A site rich in isoleucines, with a β-strand open to pairing, poses a double chemical problem: a binder must match the strand's backbone hydrogen bonds while fitting its side chains among stiff, branched, oily neighbours. Here the site belonged to a bacterial DUF7768 domain-containing protein, and the binder was a nanobody. All structures and outcomes below were computed predictions, not laboratory measurements.

Target sequence: MSVWHRGGAAGFIPAARKENKLAYICSPYRGNAYKRIRNIAYARHITRVALELGYTPIATHLYLPQILNDDIPAQRRRGLKAGKDILNTCGTIIIGAKYGISEGMASEIEAATGKDTIIII

Starting nanobody: EVQLVESGGGLVQPGGSLRLSCAASGFTDDNYVIAWFRQAPGKEREGVSGILVGPGLTYYADSVKGRFTISSDNAKNTVYLQMNSLRPEDTAVYYCARDAGTIVRAGNPRSYAYWGKGTLVTVSS

Co-folded model of the target and the binder:
């Protein structure tokens, strides 16, 4: 085994990995057209709060629904998987709880094992 | 005035169960976080579990996930921590705490402004 680990020279990166500032934005998206407008505005607000707190926020529900059709089951499954893949790379989950906790949010929160958790009331 | 009173601590054998209660009074808000922290001798106070009273959101430390369940009874203004499959390393003074504001960093004591006096849980064979 070489002294050069895969992060060998990048062994200088361990401190950077301890400061994972990626934050997954967990808030509602689905609903009728009125609720979607409200939920998008709220997601943007929580994203702004995350930036103000010094995080790098990722709000997949602000962009994935523009690309994937949530009404097509295969595309919905793909979007949910992509969101969870992104969540898995984040060290923090930020939960916007103002309008309640949807089933989708509950699933994401359960998948956020080991992450720092911030709740916006 | 805001008060939090813990109860339900005691001595239990490994594998046993206890239910802790946190009776809250003096609160006027509709939505607030109640969390349980614990502190073992010689260790720092650590977050165990919390609940956002209102929407019902719960969170758990990895070390207790699957064994502990947090719940609330809003009619009684009481939050419960059901502790199952207890282990010697769960031995600690358990405190309930209430958030200090609109942003709660789960597991961070600085996010909490109101604290109970604690209840001792001892898990010993």
């Amino acid at each position: 085994m070489s002294v050069w680990h895969r992060g060998g020279a990048a062994g200088f990166i361990p401190a950077a990995r301890k400061e994972n500032k990626l934050a997954y934005i967990c808030s509602p998206y689905r609903g009728n057209a009125y609720k979607r407008i409200r939920n998008i505005a709220y997601a943007r607000h929580i994203t702004r709060v995350a930036l103000e707190l010094g995080y790098t926020p990722i709000a997949t529900h602000l962009y994935l629904p523009q690309i994937l059709n949530d009404d097509i089951p295969a595309q919905r499954r793909r979007g949910l998987k992509a969101g969870k893949d992104i969540l898995n790379t984040c060290g923090t989950i930020i939960i916007g709880a103002k309008y309640g906790i949807s089933e989708g949010m509950a699933s994401e929160i359960e998948a956020a094992t080991g992450k720092d958790t911030i709740i916006i009331i | 005035e805001v008060q939090l009173v813990e109860s339900g601590g005691g001595l239990v054998q490994p594998g046993g169960s206890l239910r802790l209660s946190c009776a809250a009074s003096g609160f006027t808000d509709d939505n607030y976080v109640i969390a349980w922290f614990r502190q073992a001798p010689g260790k720092e106070r650590e977050g165990v579990s919390g609940i956002l009273v209102g929407p019902g959101l719960t969170y758990y430390a990895d070390s207790v996930k699957g064994r502990f369940t947090i719940s609330s009874d809003n009619a009684k203004n009481t939050v419960y921590l059901q502790m199952n499959s207890l282990r010697p390393e769960d031995t600690a003074v358990y405190y309930c705490a209430r958030d200090a504001g609109t942003i709660v960093r789960a597991g961070n004591p600085r996010s909490y402004a109101y604290w109970g006096k604690g209840t001792l849980v001892t898990v010993s064979s």

Numbering runs sequentially along each chain rather than by an antibody scheme. In the starting model, CDR3 residues T102, V104 and A106 paired backbone to backbone with target I121, I119 and T117, while CDR2 supplied hydrophobic contacts. Framework residues D62 and K65 hydrogen-bonded to target G114 and T113. Each trial modified the best design so far, called the reference.

## Trial 1: D99W

D99W replaced a CDR3 aspartate that only grazed target I121. Predicted engagement of the target waned sharply, and the starting design remained the reference. The variant could not be placed with confidence, so no contacts explain the loss; the large indole may simply not have fitted.

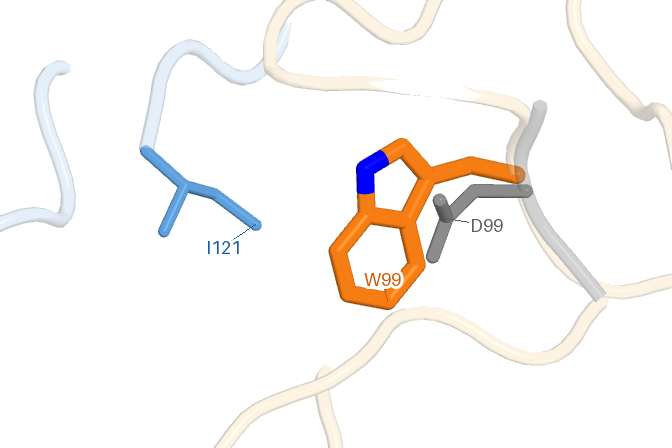
D99W is shown near target I121, with the old side chain gray, the new one orange and the target blue. Dashes in these pictures mark polar contacts in a single prediction; some don't hold up in repeat predictions, and the text doesn't count them.

## Trial 2: L57F

L57F changed a CDR2 leucine nestled against target I95, I101, I109 and I119. It likely tied with the reference on binding and was not kept. Phenylalanine met the same isoleucines, while binder P55 reached target G100 and binder K65 lost its hydrogen bond. This patch apparently accepted either nonpolar side chain.

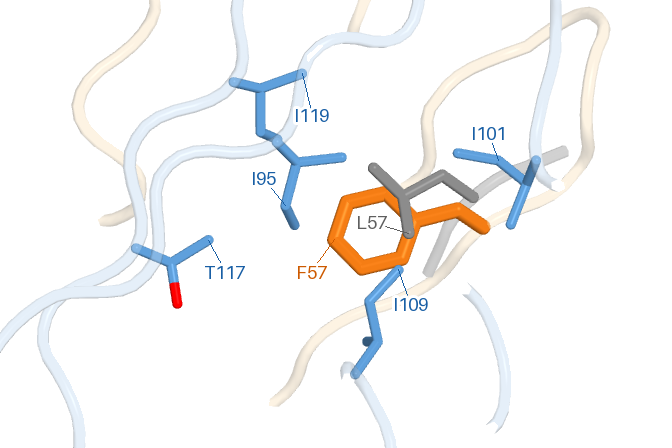
L57F is shown with target I95, I101, I109 and I119.

## Trial 3: L52Y and P55I

These CDR2 replacements altered L52, which rested on target I121, and P55, which brushed target A97 and I101. The pair was expected to weaken binding and was dropped. Binder Y52 lay against target A97 and I119 instead, and binder I55 against target I101. Giving up the leucine's contact may have hurt, although neither replacement was tested alone.

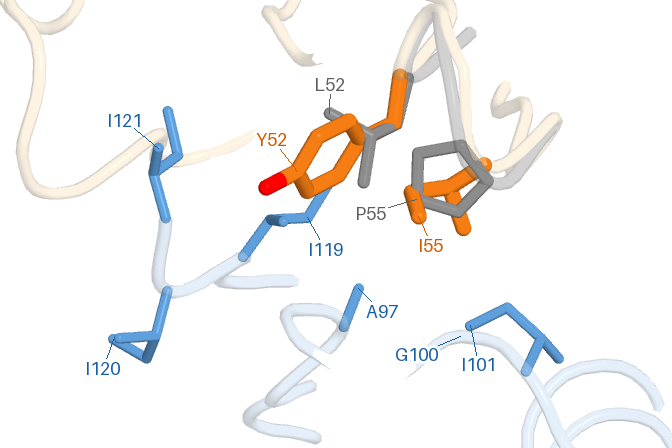
L52Y and P55I are shown with target A97, I101, I119 and I121.

## Trial 4: L57Y and V104L

Binder L57 sat in the isoleucine patch, while V104 paired with target I119 and leaned on I121. With L57Y and V104L, modelled engagement fell steeply, so the reference stood. The tyrosine lacked the contact with target I101, and the new leucine kept the backbone bond but turned toward target I119. Binder L52 also left target I121. A hydroxyl among oily residues, or crowding beside the strand, could have been responsible.

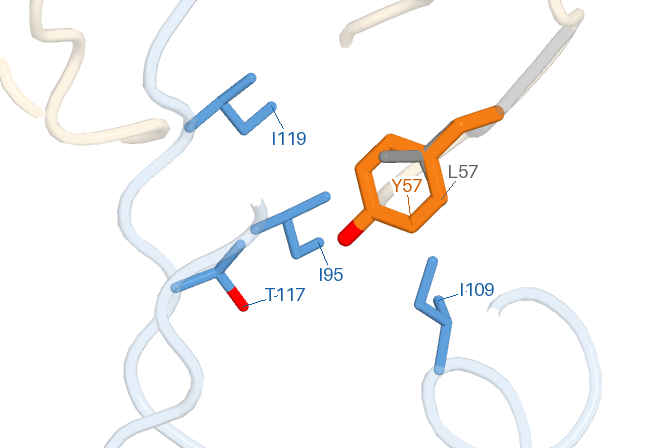
L57Y is shown with target I95, I109 and I119, the old binder overlaid on the new pose.

## Trial 5: N31I and P55Y

N31 in CDR1 skimmed target I121, and binder P55 skimmed target A97 and I101. Against the reference, N31I with P55Y likely lost on binding and was discarded. The isoleucine stayed peripheral, while the tyrosine settled on target G100 and I101. Binder L57 and V104 lost their packing against target I119 and I121, respectively, suggesting a poor trade of central contacts for outer ones.

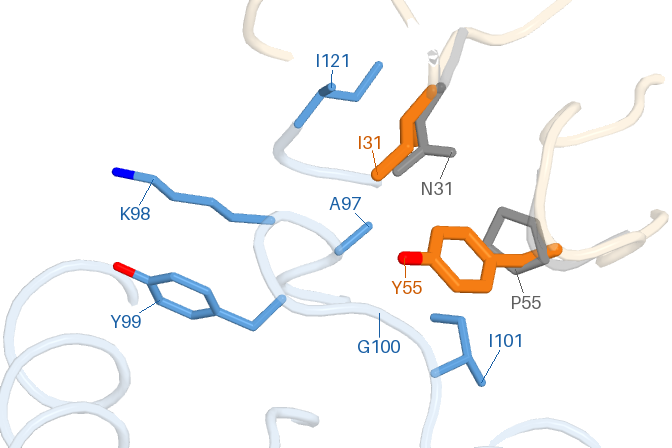
P55Y and N31I are shown with target A97, G100, I101 and I121, the old binder overlaid on the new pose.

## Trial 6: P55T

P55T alone replaced the proline lying loosely beside target A97 and I101. It was expected to improve binding and became the reference. Threonine touched those residues just as lightly, and binder K65 lost its bond to target T113, so the contacts did not explain the gain. Removing proline's backbone constraint may have let CDR2 settle better.

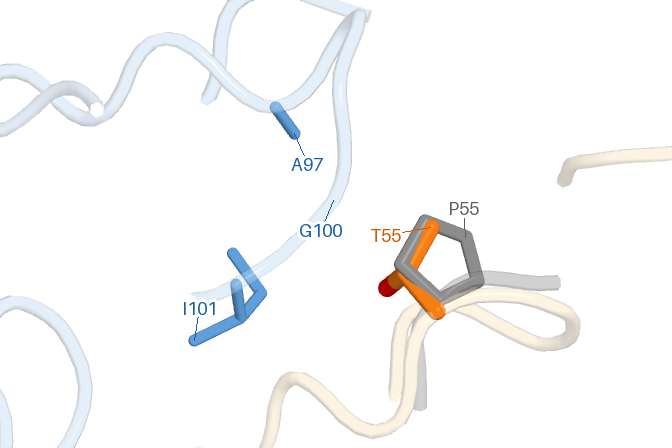
P55T is shown with target A97, G100 and I101.

## Trial 7: T102S and R105Y

In CDR3, T102 paired with target I121, while R105 hydrogen-bonded to target Y55 and lay against I118. With T102S and R105Y, predicted engagement intensified, and both were carried forward. Serine preserved the backbone bond. Tyrosine covered target I118 without the arginine's hydrogen bond, and binder Y59 slipped off target I119. An aromatic face may suit I118 better than a flexible charged chain, but the credit could not be divided between the replacements.

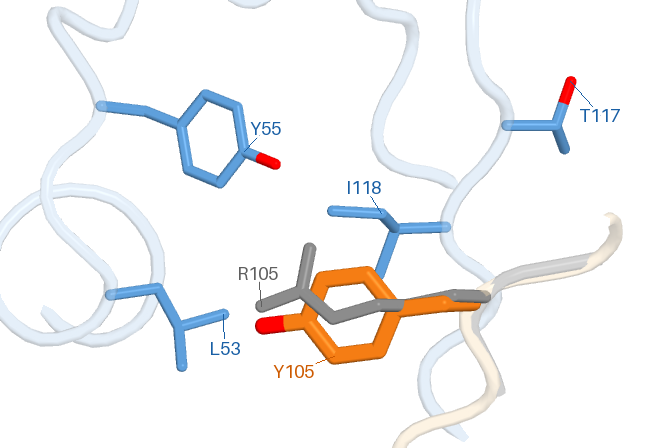
R105Y is shown with target L53, Y55, T117 and I118.

## Trial 8: T55W and L57W

Binder T55 lightly touched target I101, and binder L57 still occupied the isoleucine patch. Tryptophan at both positions likely lost heavily on binding, and neither was kept. Binder W55 met target Y99 and G100, and W57 added target T117, but the nanobody shifted and its L52 left target I121. The bulky rings probably gained their contacts at the expense of the overall fit.

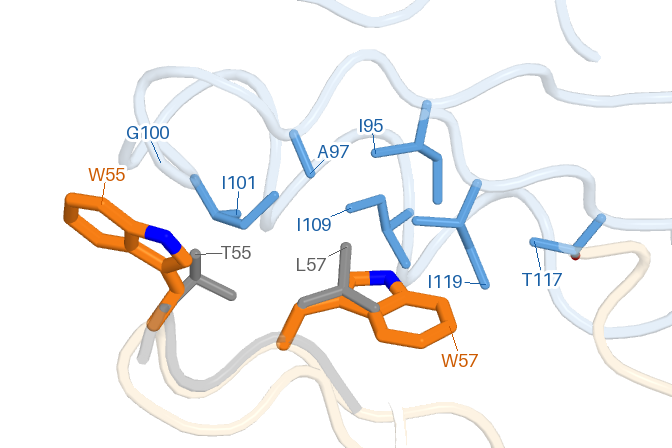
L57W and T55W are shown with target I95, G100, I101, I109 and I119, the old binder overlaid on the new pose.

## Trial 9: Y59Q

Y59Q replaced a CDR2 tyrosine with no persistent target contact in the reference. It was expected to weaken binding greatly and was rejected. Glutamine merely grazed target I109 and T117, the binder moved, and its L52 and L57 lost target I121 and I119, respectively. The ring may have braced the interface even without steady contact of its own.

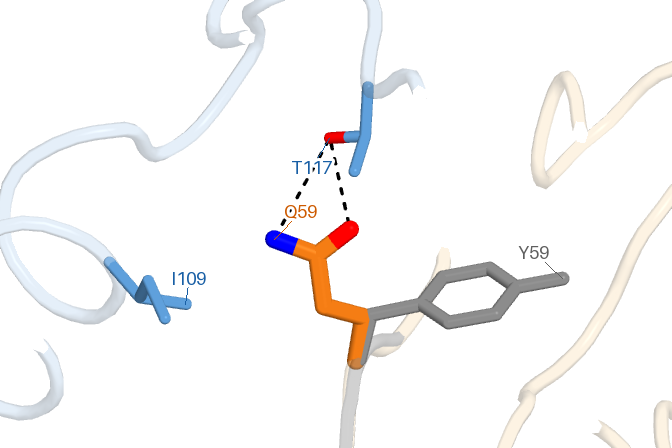
Y59Q is shown with target I109 and T117, the old binder overlaid on the new pose.

## Trial 10: S102G and A106T

Binder S102 paired with target I121, and binder A106 both paired with and rested on target T117. After S102G and A106T, modelled engagement persisted about unchanged, and the reference stayed. Both backbone bonds survived, plausibly because they need no particular side chain. Threonine added a hydrogen bond to the target T117 backbone and contact with I119. Losses elsewhere, including the bond from binder D62 to target G114, may have offset these gains.

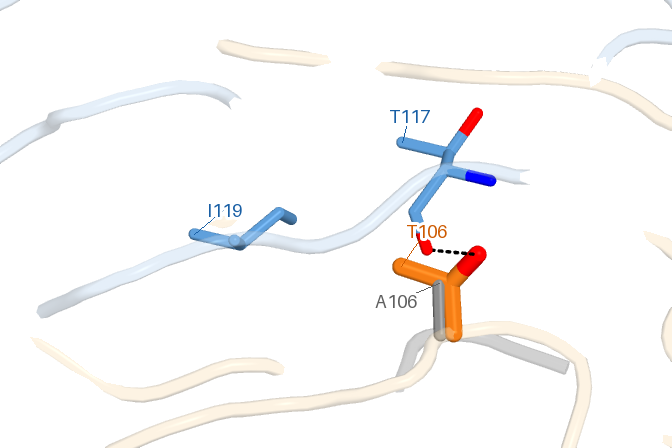
A106T is shown with target T117 and I119.

## Trial 11: Y105V

Y105V replaced the CDR3 ring covering target I118. It likely lost on binding by a wide margin, so tyrosine remained. Valine made only glancing contact with target P14, T117 and I118. This single replacement suggested that a short, branched side chain could not reach far enough to cover that surface.

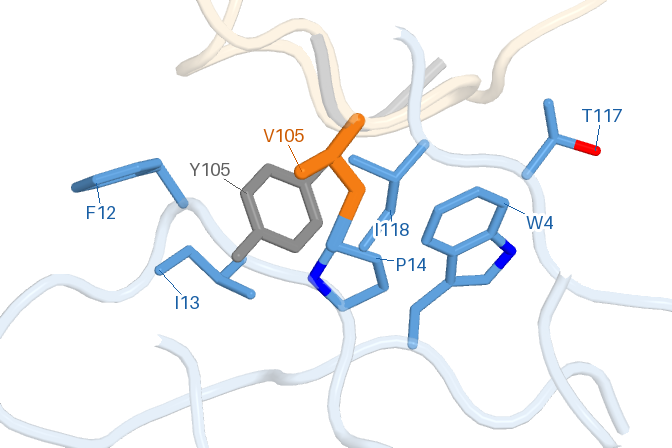
Y105V is shown with target P14, T117 and I118, the old binder overlaid on the new pose.

## Trial 12: G101L and Y105L

Binder G101 scarcely met target I121, while binder Y105 lay on target I118. Leucine at both positions was expected to weaken binding severely, and the reference held. Binder L101 remained marginal, and L105 reached target P14 and I118 in a displaced pose. Hydrophobicity alone may not substitute for a flat ring, though losing glycine's flexibility could also have distorted CDR3.

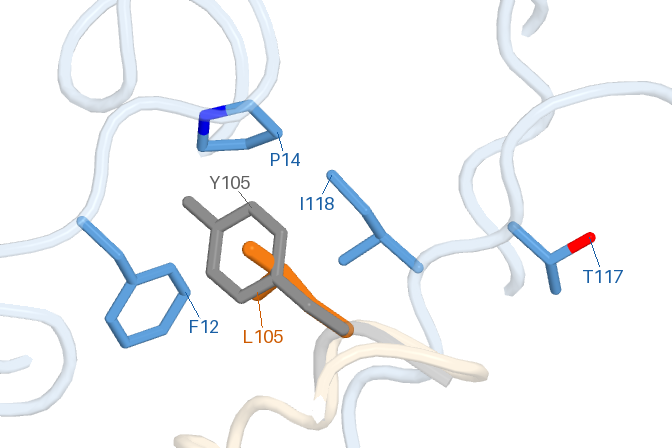
Y105L is shown with target F12, P14 and I118, the old binder overlaid on the new pose.

## Trial 13: V53I and D99N

V53 in CDR2 had no lasting target contact, and D99 in CDR3 only brushed target I121. With V53I and D99N, predicted engagement strengthened, giving a new reference. Neither residue gained contacts, but binder Y59 returned to target I119. The benefit was probably indirect, perhaps through better internal packing or removal of a negative charge, and neither replacement was isolated.

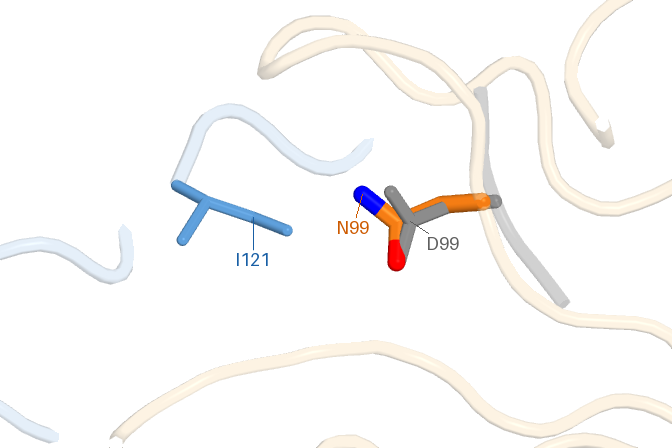
D99N is shown beside target I121.

## Trial 14: S102I and I103Y

Binder S102 paired with target I121, and binder I103 sat loosely among target V49, L53 and I118 through I120. S102I with I103Y likely lost to the reference on binding and was set aside. The backbone bond held and the tyrosine pressed against target V49 and I120, so the contacts offered no clear cause. Added bulk at either position may have strained the loop.

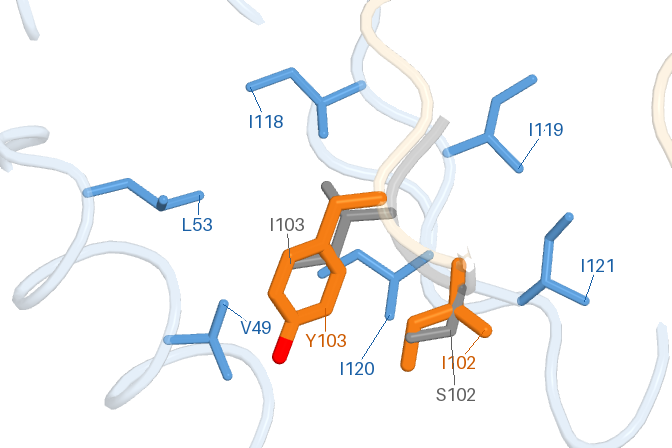
I103Y and S102I are shown with target V49, L53, I120 and I121.

## Trial 15: Y59R and I103L

Binder Y59 rested on target I119, while binder I103 retained its light contacts around target L53 and I120. Y59R with I103L was expected to weaken binding and was not adopted. Leucine fitted against target L53 and I120. Arginine reached target W4 and hydrogen-bonded to T117 and the backbones of I109 and A112. However, the binder shifted and its D62 lost the bond to target G114, suggesting that the new polar contacts came with a poorer overall arrangement.

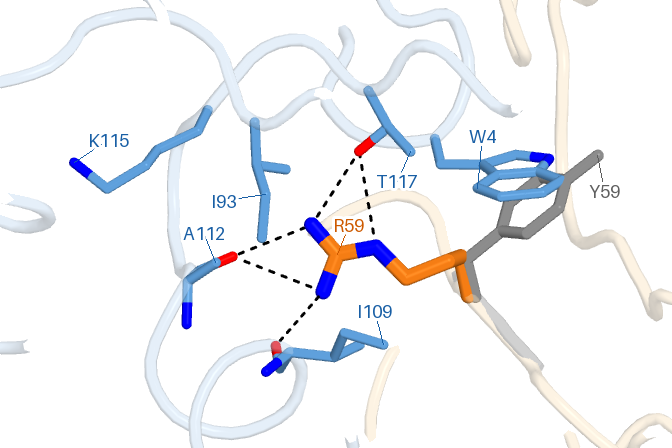
Y59R is shown with target W4, I109, A112 and T117, the old binder overlaid on the new pose.

## The resulting design

The best design carried V53I, P55T, D99N, T102S and R105Y. It was predicted to bind far better than the start, with a confidently modelled interface.

Final sequence: EVQLVESGGGLVQPGGSLRLSCAASGFTDDNYVIAWFRQAPGKEREGVSGILIGTGLTYYADSVKGRFTISSDNAKNTVYLQMNSLRPEDTAVYYCARNAGSIVYAGNPRSYAYWGKGTLVTVSS

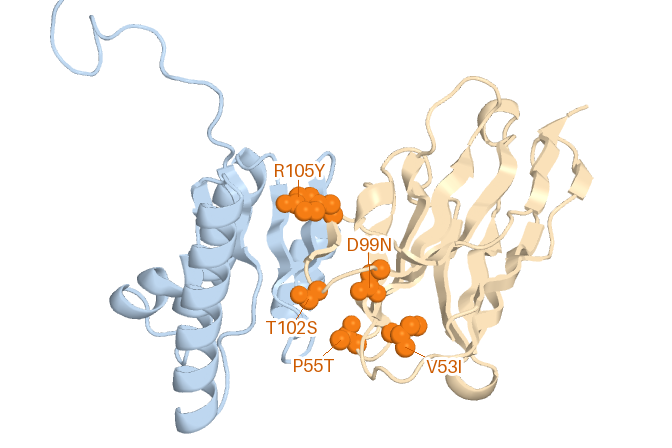
The final complex is shown with the target pale blue, the binder pale orange and the side chains changed from the start as orange spheres.

The predictions favored a binder whose positions 102, 104 and 106 paired through their backbones with target I121, I119 and T117, using compact side chains: serine, valine and alanine. Around that pairing, they favored nonpolar cover for the target's isoleucines, with binder L52 on I121, leucine or phenylalanine at 57 in the I95, I101, I109 and I119 patch, and tyrosines at 59 and 105 on I119 and I118. Binder D62 added a hydrogen bond to the target G114 backbone. Away from the main contacts, threonine was preferred at binder position 55, as was I53 together with N99.

The predictions argued against tryptophan at binder position 99 and against giving up the ring at 59 or 105. Bulkier residues at 52, 55 and 101 through 104, and tyrosine or tryptophan at 57, also looked risky, although that evidence came from paired replacements. Extra contacts never improved predicted binding when they came with a shift in the nanobody's pose.